User: The target is a PAAR domain-containing protein from Acinetobacter, and the binder is a 63-residue minibinder.
Target sequence: MSKPMITKGATTTHGGAVSEVLDTFSIDGKKIHLDGMQHYCPLCKKNVSAIGTDNTKNVMGKKMVFEGDKTTCGASFIANQGLAFADTGGAALGKNLLSQLTLNQPSHEFAERFLLRSLTTDEVIHNGEYEIYKNGQLVFKGKTDEEGMTQPISGVENEEIEIRILKEGKNHG
Starting binder: MKMKDLMRMFKDLQKYNPGITPVSLYFDKDGNPVIRFRFDKPGAKKHEIIFDKDANFISLSEL

Predicted structure:
């Protein structure tokens, strides 16, 4: 069975609880615990650090922490005590999402619309100009709708899709 | 896995991280899904998240 990653709210065999997490990004709706992050160990009555050992994965320069990994006091992490990791399984985030998408998707005809937000104000870009590139070639110029959404965009395997947001009206755009 | 699946994976990330905007979505030469995005903040650098062929998480990095 794959080992789930440790996220906010996980516990340890010493009764510790994970609270320090990467705050800038959520994976599968969960904030993740990384190598060197700390929590209080109630058994040992001191702050302890996570020891990540998997060199094959990297988050912002730090190792991930998985179920069974140790703290500096020797406690072992226990992933969130949910029944299975179907919704919030640690290291299986992308695998879980892919399985659900594959099982629940109709055919290949589905396309997605993307919400575009300003890179300076954190607001949706209503009627904002954007370009779509496929494999480095400009294939479409458009404007977002009143909700900030692009037109539906589709693609095929081995195709790179790049979305460029043009300036919000300052550059004649 | 198909490009439409990768697009939906990004929409799920955006649902849980509403302050990101897509930059590019592609599969690398080994077929690994790759998503590049930016945080919607002044001066934010591009970020990249990579999964393996089985959609297991591999890395999240600042570019």
């Amino acid at each position: 069975m794959s080992k789930p990653m440790i996220t906010k709210g996980a516990t340890t065999t010493h009764g510790g609880a994970v609270s320090e997490v990467l705050d800038t990004f959520s994976i599968d709706g969960k904030k993740i615990h990384l190598d060197g992050m700390q929590h209080y160990c109630p058994l040992c009555k001191k702050n302890v650090s996570a020891i990540g050992t998997d060199n094959t994965k990297n988050v912002m320069g730090k190792k991930m922490v998985f179920e069974g990994d140790k703290t500096t006091c020797g406690a072992s992490f226990i992933a969130n005590q949910g029944l299975a990791f179907a919704d919030t399984g640690g290291a299986a985030l992308g695998k879980n999402l892919l399985s659900q998408l594959t099982l629940n998707q109709p055919s290949h005809e589905f396309a997605e619309r993307f919400l575009l937000r300003s890179l300076t104000t954190d607001e949706v870009i209503h009627n904002g100009e954007y370009e779509i590139y496929k494999n480095g070639q400009l294939v479409f110029k458009g404007k977002t709708d009143e909700e900030g959404m692009t037109q539906p965009i589709s693609g095929v395997e081995n195709e790179e899709i790049e979305i460029r947001i043009l300036k919000e009206g300052k550059n004649h755009g | 896995m198909k490009m439409k699946d990768l697009m939906r994976m990004f929409k799920d990330l955006q649902k849980y991280n509403p302050g990101i905007t897509p930059v590019s979505l592609y599969f690398d030469k080994d077929g690994n899904p790759v998503i590049r995005f930016r945080f919607d903040k002044p001066g934010a650098k591009k970020h990249e998240i990579i999964f393996d062929k089985d959609a297991n998480f591999i890395s999240l990095s600042e570019l």

Expert: Everything here about structure and binding comes from computation; none of it has been measured.

User: Would you expect Arg38Lys + Asp40Leu + Ser59Thr to loosen this binder's hold on the target?

Expert: Yes, the hold is predicted to loosen, so the starting design stays the current lead. In that design, binder Arg38 on strand 2 lies against target Leu119, and Ser59 on strand 4 against target Asn58. Asp40, in the loop after strand 2, sits beside target Arg117 but also near Asp122, which carries the same charge. Leucine removes that clash, yet it also gives up a charge opposite to Arg117's, which may cost more. The model finds no trustworthy pose for this mutant, so the three swaps can't be told apart.

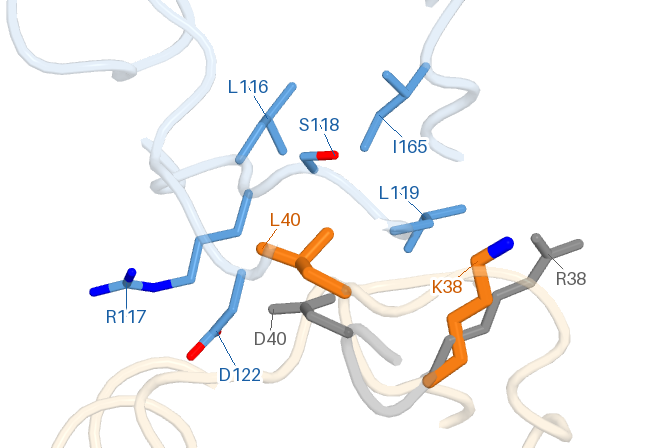
Asp40Leu and Arg38Lys, with the mutant laid onto the earlier design's pose: old side chains gray, new ones orange, and target residues Leu116, Arg117, Ser118, Leu119, Asp122 and Ile165 blue. Throughout, dashed lines are the polar contacts of just the one model drawn; some don't hold up in repeat predictions, and the text doesn't count them.

User: What's the verdict on Met9Thr + Ser24Tyr + Leu25Met?

Expert: Unfavourable, with weaker binding predicted; the starting design is still the current lead. Binder Met9, on the helix, only grazes target Gly94, so it has little to lose. The other two sit on strand 1, where the binder runs alongside a target strand. Ser24 rests against target Glu160 and Glu162, and Leu25 pairs backbone to backbone with target Ile161. A bulky tyrosine may crowd the place of a small serine, but the mutant has no reliable pose to confirm that.

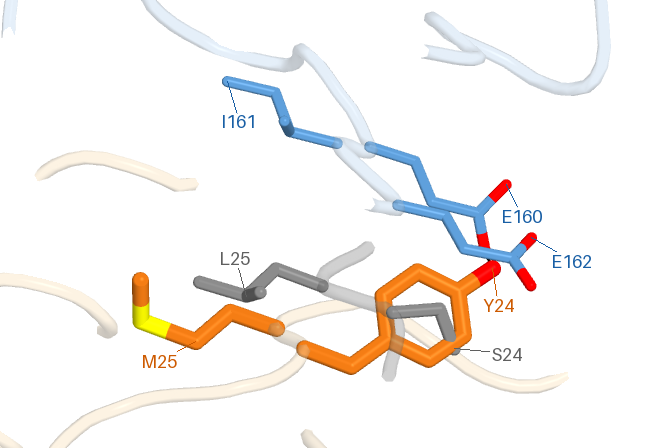
Ser24Tyr and Leu25Met on binder strand 1, with target residues Glu160, Ile161 and Glu162.

User: Is this binder a worse binder after Met3Pro + Ser24Pro + Ile49Val than the current lead is?

Expert: Yes, it is predicted to bind worse, and the lead doesn't change. Binder Met3, near the start of the helix, nestles against target Gly155, Val156 and Ile161. Ser24 touches the same two glutamates as before, while Ile49 on strand 3 just brushes target Phe25. Proline has no backbone N-H to offer, so it is a poor guest in a strand such as the one holding Ser24. That is a likely contributor, though no dependable pose emerges and the swaps were made together.

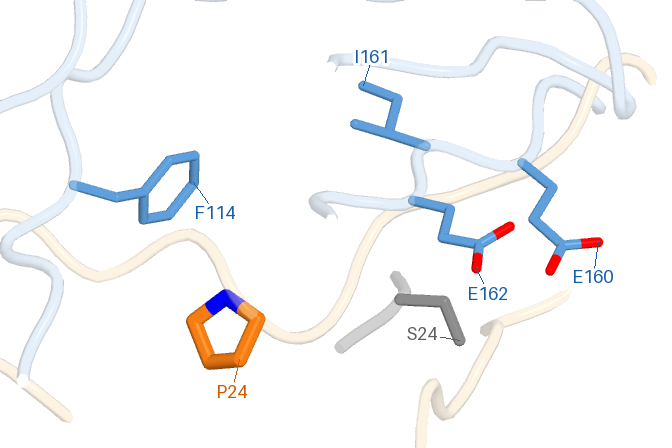
Ser24Pro, with the mutant laid onto the earlier design's pose, near target residues Phe114, Glu160, Ile161 and Glu162.

User: Does Asp5Leu improve binding to the target?

Expert: Yes, and by a large margin in the predictions, so this mutant becomes the current lead. Binder residue 5 is on the helix, facing target Leu98 and Leu101. Aspartate places a negative charge against those two greasy side chains; leucine touches only Leu101, but without the charge. Removing that mismatch is the probable benefit, and since this is a single swap, the gain belongs to it. Elsewhere, binder Asn17 picks up a hydrogen bond to target Ser26, and Phe27 now leans on target Glu157.

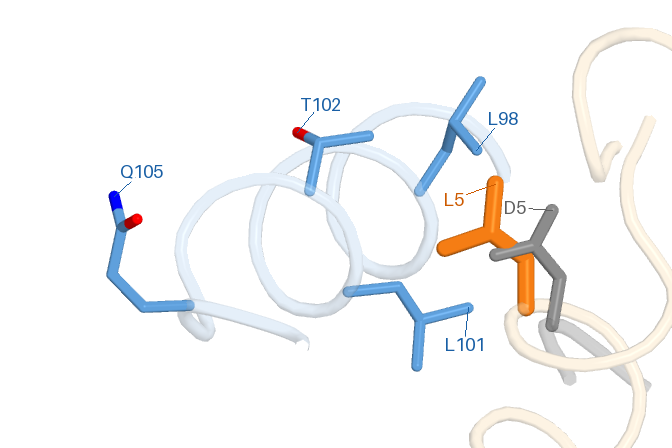
Asp5Leu on the binder helix, with target residues Leu98, Leu101, Thr102 and Gln105.

User: Would you expect Leu25Tyr + Phe51Tyr + Ser61Gly to loosen the hold?

Expert: Yes, the modelled hold loosens, and the Asp5Leu design remains the current lead. Binder Leu25 packs against target Phe114 and pairs its backbone with Ile161. With tyrosine there, the pairing disappears and only a glancing touch on Ile161 remains. Ser61, on strand 4, likewise gives up its backbone pairing with target Asn58 when it becomes glycine. Tyr51 finds no lasting partner, where Phe51 had merely brushed Ile27. The whole binder shifts, and binder Met7 lets go of target Ile153 and Ser154. Lost strand pairing is a reasonable explanation, but the swaps aren't separated.

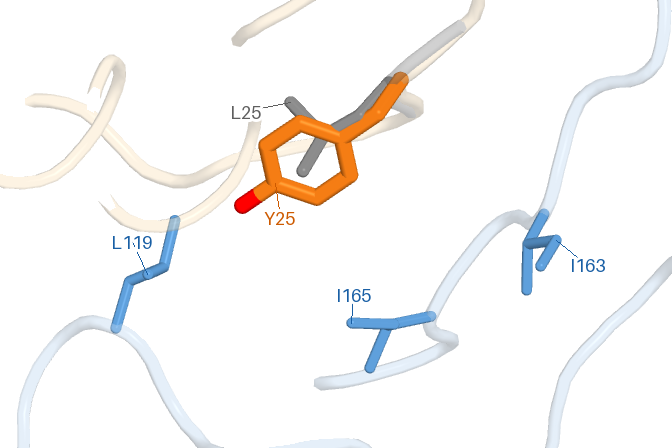
Leu25Tyr, with the old binder laid onto the new pose, near target residues Leu119, Ile163 and Ile165.

User: What's the verdict on Gln14Phe + Ser24Leu?

Expert: Unfavourable, with much weaker binding predicted, so this mutant is dropped. Binder Gln14, on the helix, uses its side chain to hydrogen-bond the backbone of target Leu115. Ser24 hydrogen-bonds target Glu160 and also touches Glu162. Phenylalanine and leucine can't make side-chain hydrogen bonds like these, so both swaps put grease where polar contacts were. That probably hurts, although the model gives no pose solid enough to show what replaces them.

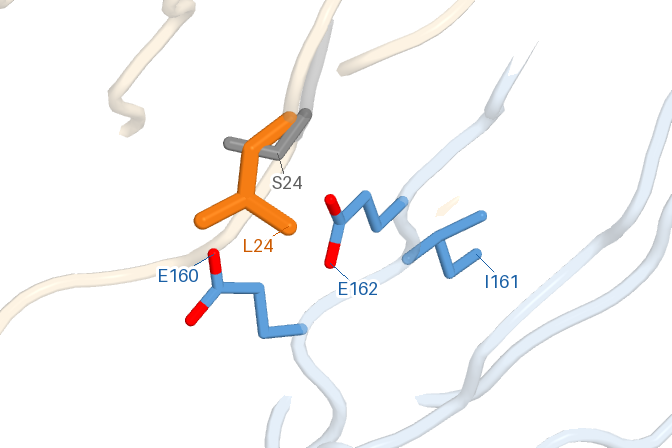
Ser24Leu, with the mutant laid onto the earlier design's pose, near target residues Glu160, Ile161 and Glu162.

User: Is this binder a worse binder after Lys4Tyr + Tyr26Phe than the current lead is?

Expert: No, it is predicted to bind better, and it takes over as the current lead. On the helix, binder Lys4 lies along target Phe110 and Glu112; Tyr4 turns to Leu101 and Phe110 instead. An aromatic ring should suit those greasy neighbors better than lysine's charged tail. On strand 1, residue 26 rests on target Glu160 both before and after, so losing its hydroxyl changes little that can be seen. The pair was tested together, so the credit is shared.

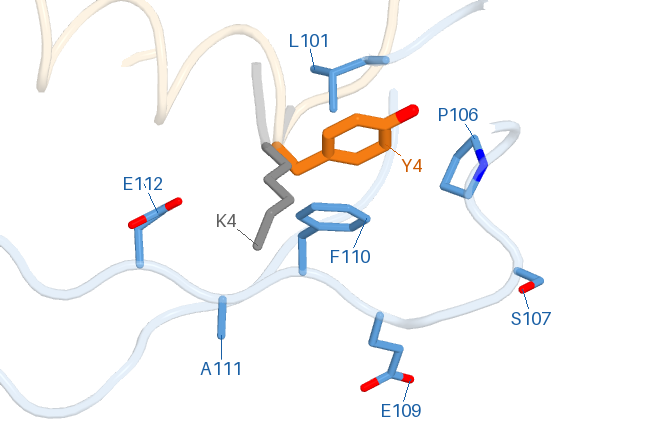
Lys4Tyr on the binder helix, with target residues Leu101, Pro106, Ser107, Glu109, Phe110, Ala111 and Glu112.

User: Does Val23Ala + Phe39Tyr + Ala55Arg improve binding?

Expert: No, it's predicted to be roughly neutral, and the lead stays as it is. Binder residue 23, on strand 1, pairs its backbone with target Ile163, and alanine preserves that. On strand 2, Phe39 packs against target Phe25, Val59 and Met60; Tyr39 keeps only Phe25 but adds a side-chain hydrogen bond to the backbone of Thr24. In the loop before strand 4, residue 55 moves from target Gly94 to Ala91. Gains and losses seem to cancel, with no telling which swap does what.

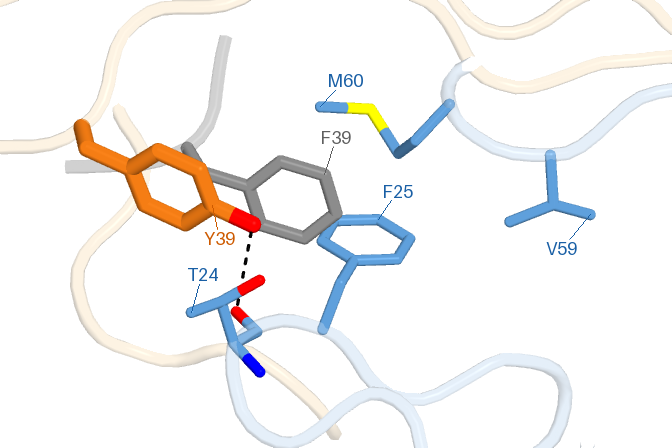
Phe39Tyr on binder strand 2, with target residues Thr24, Phe25, Val59 and Met60.

User: And Phe39Tyr by itself: would you expect it to loosen the hold?

Expert: No, the predicted hold is essentially unchanged, so the current lead stays. Alone, Tyr39 again hydrogen-bonds the backbone of target Thr24, this time packing on Thr24 while leaving Phe25, Val59 and Met60. Swapping greasy contact for a polar one looks like an even trade. Around it, binder Ile49 settles on target Phe25, while the bond from binder Asn17 to target Ser26 is lost.

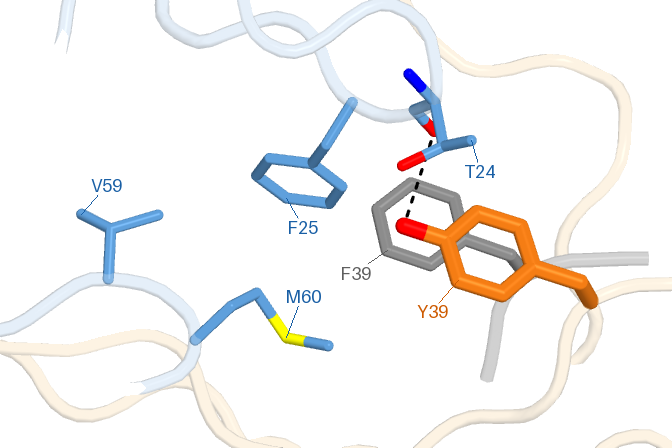
Phe39Tyr as a single swap, with target residues Thr24, Phe25, Val59 and Met60.

User: What's the verdict on Phe57Ala + Leu60Tyr?

Expert: Unfavourable, and heavily so: binding is predicted to be far weaker, and the lead is kept. Binder Phe57, in the loop before strand 4, fills a greasy patch formed by target Met5, Ile27 and Met64. Leu60, on strand 4, packs on target Phe25, Val59 and Met64 and pairs its backbone with Asn58. Alanine is probably too small to cover the first patch. The model can't place this mutant with confidence, so the share owed to Leu60Tyr is unknown.

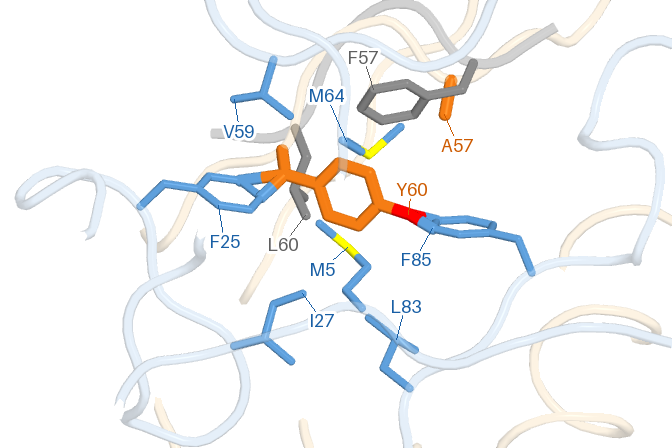
Leu60Tyr and Phe57Ala, with target residues Met5, Phe25, Ile27, Val59, Met64, Leu83 and Phe85.

User: Is this binder a worse binder after Arg8Gln + Met9Phe + Ser59Asn than the current lead is?

Expert: Yes, the prediction is worse binding, and the mutant isn't carried forward. On the helix, binder Arg8 forms a salt bridge with target Glu112 and also touches Leu97. Glutamine touches both but has no charge to keep the salt bridge, which is the likeliest loss. Phe9 finds no lasting contact where Met9 only skimmed target Leu93 and Leu97. Asn59, on strand 4, does gain contact with target Lys57, evidently not enough to compensate.

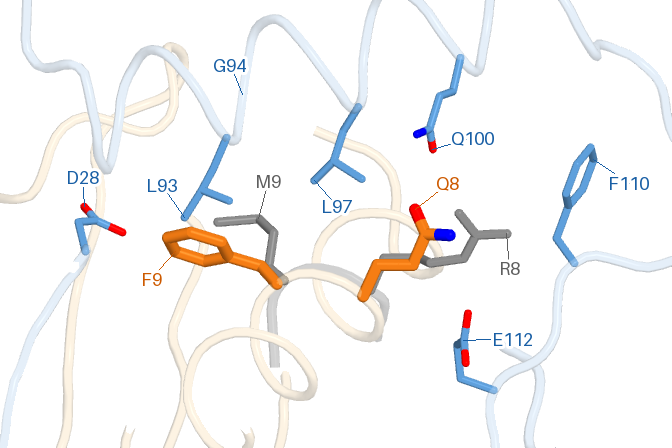
Arg8Gln and Met9Phe on the binder helix, with target residues Asp28, Leu93, Gly94, Leu97, Gln100, Phe110 and Glu112.

User: Does Val23Ala + Ala55Arg + Phe57Leu improve binding?

Expert: Yes, binding is predicted to improve, and this mutant becomes the current lead. Ala23 again keeps the backbone pairing with target Ile163. Arg55 gives up target Gly94 and only skims Phe85 and Thr88. Leu57 still covers target Ile27 and Met64, though not Met5, so a greasy side chain of fair size appears to be enough there. The first two swaps came out neutral alongside Phe39Tyr, which was itself neutral. That hints that Phe57Leu matters most, without proving it.

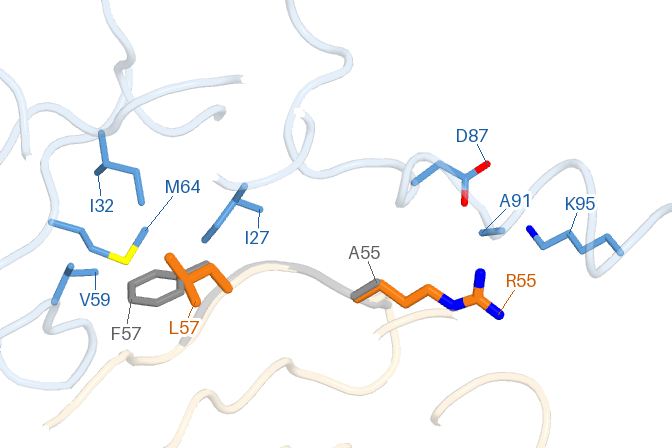
Phe57Leu and Ala55Arg, with the old binder laid onto the new pose, near target residues Ile27, Ile32, Val59, Met64, Asp87, Ala91 and Lys95.

User: Would you expect Leu5Gln + Glu62Gln to loosen the hold?

Expert: No, it is predicted to tighten, and the mutant becomes the current lead. The contacts don't explain why. Binder Leu5 packs on target Leu98, whereas Gln5 has no lasting partner, and residue 62 at the end of strand 4 merely grazes target Met60 either way. Other changes include a hydrogen bond from the backbone of binder Met3 to target Glu157. Gln5, like Leu5, is uncharged, so this still fits the idea that aspartate's charge was the trouble at that position.

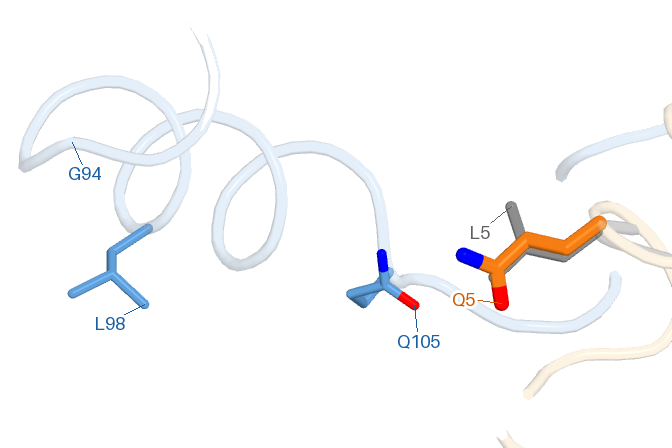
Leu5Gln on the binder helix, with target residues Gly94, Leu98 and Gln105.

User: What's the verdict on Phe26Leu + Leu60Lys?

Expert: Unfavourable: binding is predicted to be far weaker, and the lead holds. Binder Phe26 lies on target Glu160. Leu60 sits among target Phe25, Val59 and Met60 and pairs its backbone with Asn58 and Met60. Lysine would bring a positive charge into that greasy cluster, a probable reason for the drop. There is no credible pose to check, and Phe26Leu may contribute too.

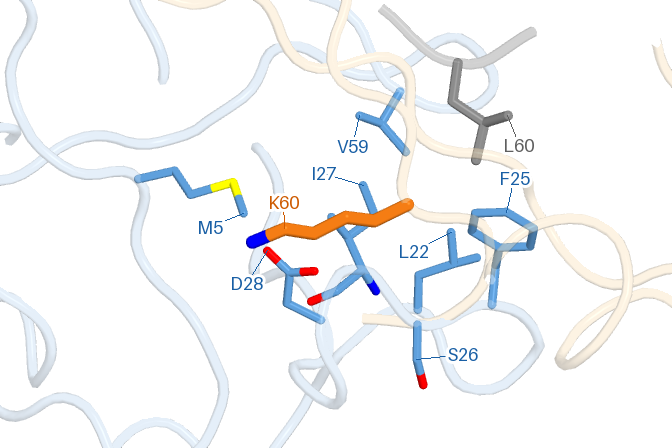
Leu60Lys, with the mutant laid onto the earlier design's pose, near target residues Met5, Leu22, Phe25, Ser26, Ile27, Asp28 and Val59.

User: Is this binder a worse binder after Arg8Leu + Gln14Arg than the current lead is?

Expert: Yes, it is predicted to bind worse, so the lead stays. Leu8 still touches target Glu112 but can't form the salt bridge Arg8 made. Arg14 keeps Gln14's side-chain hydrogen bond to the backbone of target Leu115, but brings a positive charge close to target Arg117. Both changes look electrostatically unfavorable, and the mutant doesn't say which weighs more.

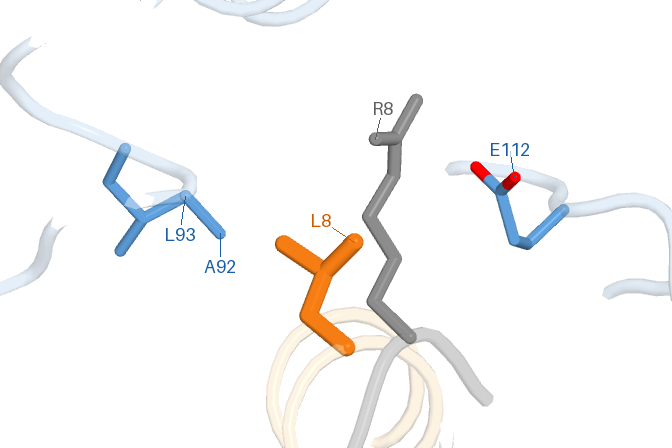
Arg8Leu on the binder helix, with target residues Ala92, Leu93 and Glu112.

User: Does Ala23Glu + Ile49Val + Gln62Leu improve binding?

Expert: No, it makes the predicted binding far worse, and the mutant is set aside. Glu23 loses the backbone pairing with target Ile163 that both valine and alanine kept, so a large charged residue probably doesn't suit this stretch of strand. Val49 also loses its hold on target Ile27, being slightly smaller than isoleucine. Leu62 does pack on target Met60, but that doesn't rescue the combination.

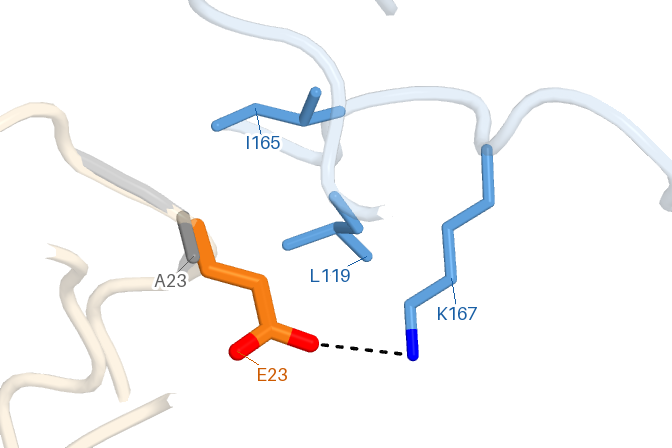
Ala23Glu, with the old binder laid onto the new pose, near target residues Leu119, Ile165 and Lys167.

User: Would you expect Tyr16Phe + Asn17Gln + Gly19Pro to loosen the hold?

Expert: Yes, and severely, according to the predictions; the lead is unchanged. Binder Tyr16, at the end of the helix, packs on target Asp28 and Gly29. Asn17, just after it, touches target Phe25 and Ser26, and its side chain hydrogen-bonds Ser26's backbone. Gly19 hardly meets the target at all. Proline is much stiffer than glycine, so it may disturb this turn, but the model offers no firm pose and can't single out a culprit.

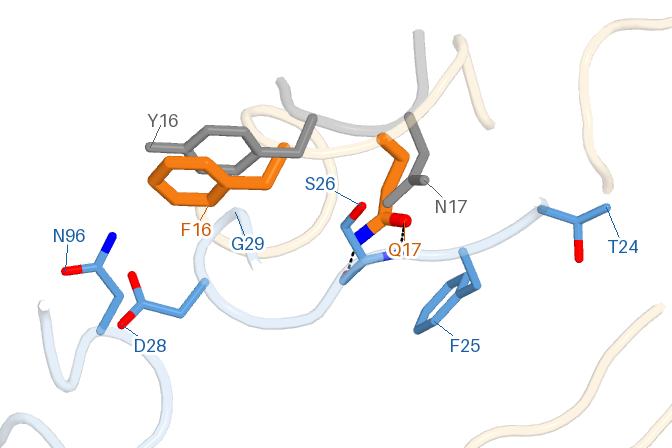
Tyr16Phe and Asn17Gln, with target residues Thr24, Phe25, Ser26, Asp28, Gly29 and Asn96.

User: What's the verdict on Met7Gln + Phe27His?

Expert: Unfavourable, with far weaker binding predicted, so the lead stands. Binder Met7, mid-helix, packs on target Glu112, Phe114, Ile153 and Ser154. Gln7 keeps the first two and gains a side-chain hydrogen bond to the backbone of Ile153, but it is a more polar partner for Phe114. His27, on strand 1, loses Phe27's contact with target Glu157. Nearby, binder Lys11 drops its hydrogen bond to the backbone of target Arg113. The new bond evidently doesn't make up for all this.

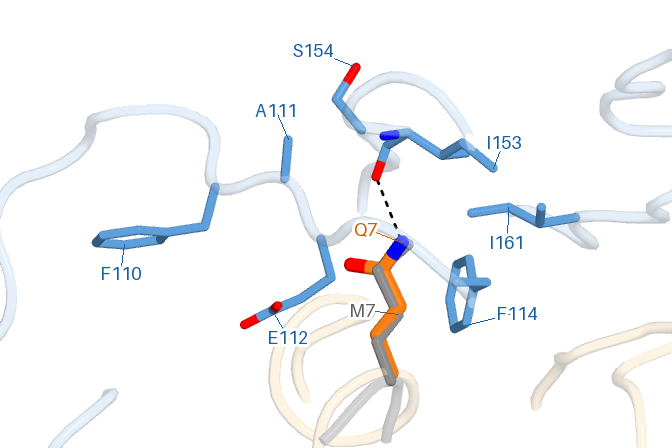
Met7Gln on the binder helix, with target residues Phe110, Ala111, Glu112, Phe114, Ile153, Ser154 and Ile161.

User: Is this binder a worse binder after Lys2Glu + Gln14Asp + Phe27Leu than the current lead is?

Expert: Yes, it is predicted to be much worse, and the lead survives. Binder Lys2, just before the helix, lies against target Glu157, as does Phe27. Glutamate at position 2 would set like charges side by side, a plausible cause of trouble. Gln14 makes its usual bond to the backbone of target Leu115, which the shorter aspartate may not reach. With no clear pose, the blame can't be divided.

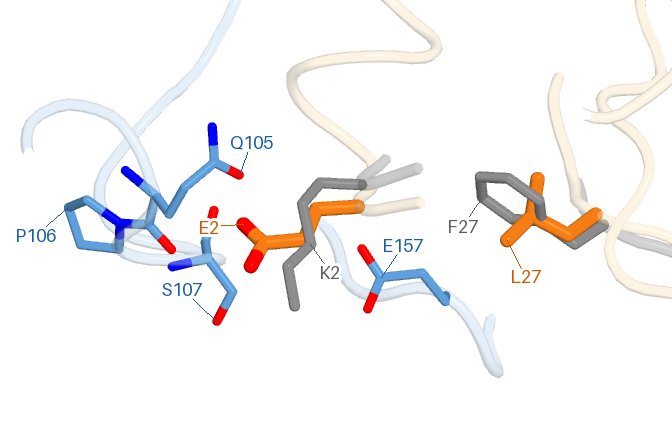
Lys2Glu and Phe27Leu, with the mutant laid onto the earlier design's pose, near target residues Gln105, Pro106, Ser107 and Glu157.

User: So which design comes out on top, and what does this target want from a binder?

Expert: The overall best is the mutant that brought in Leu5Gln + Glu62Gln, predicted to bind far better than the starting design. Relative to that start, it carries Lys4Tyr, Asp5Gln, Val23Ala, Tyr26Phe, Ala55Arg, Phe57Leu and Glu62Gln.
Best design: MKMYQLMRMFKDLQKYNPGITPASLFFDKDGNPVIRFRFDKPGAKKHEIIFDKDRNLISLSQL

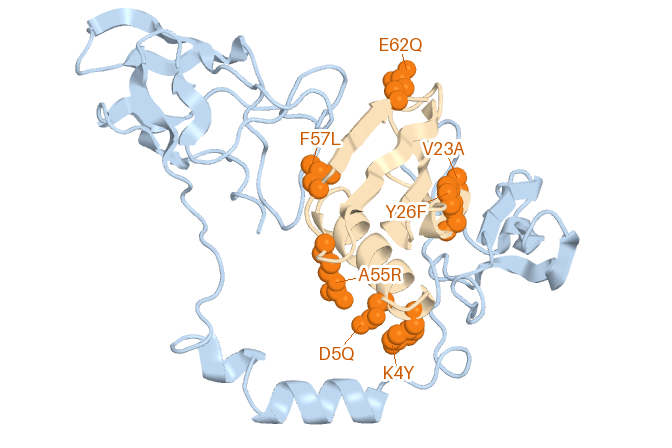
The whole complex, with the target pale blue, the binder pale orange, and the side chains that differ from the starting design shown as orange spheres.

On the binder's helix, the predictions favor greasy side chains at 3, 7 and 10, which meet target residues such as Phe114 and Ile161, and positive charge at 8 and 11, facing Glu112. Both swaps that removed Arg8's charge came out worse, though never alone. An aromatic at 4 seems to suit Phe110. Position 5 wants no negative charge beside the target's leucines; that is the clearest lesson, because Asp5Leu was tested alone. Gln14 looks worth keeping for its bond to Leu115's backbone.

Strand 1 relies on backbone pairing with target Ile161 and Ile163. Small, uncharged residues work at 23, and a small polar serine looks best at 24, where tyrosine, proline and leucine all appeared in weaker mutants. Leucine is the safer choice at 25, and phenylalanine at 27.

Positions 57 and 60 face the greasy patch around target Phe25, Ile27, Val59 and Met64. They favor mid-sized or large greasy side chains: leucine serves at both, while alanine at 57 and tyrosine or lysine at 60 appeared only in much weaker mutants. Position 39 is more forgiving, accepting phenylalanine or tyrosine.

What to avoid, then, is charge in the greasy patches, like charges face to face, and proline or bulk where the strands pair. Most of these swaps were tested in groups, so treat all but the single-swap results as leanings.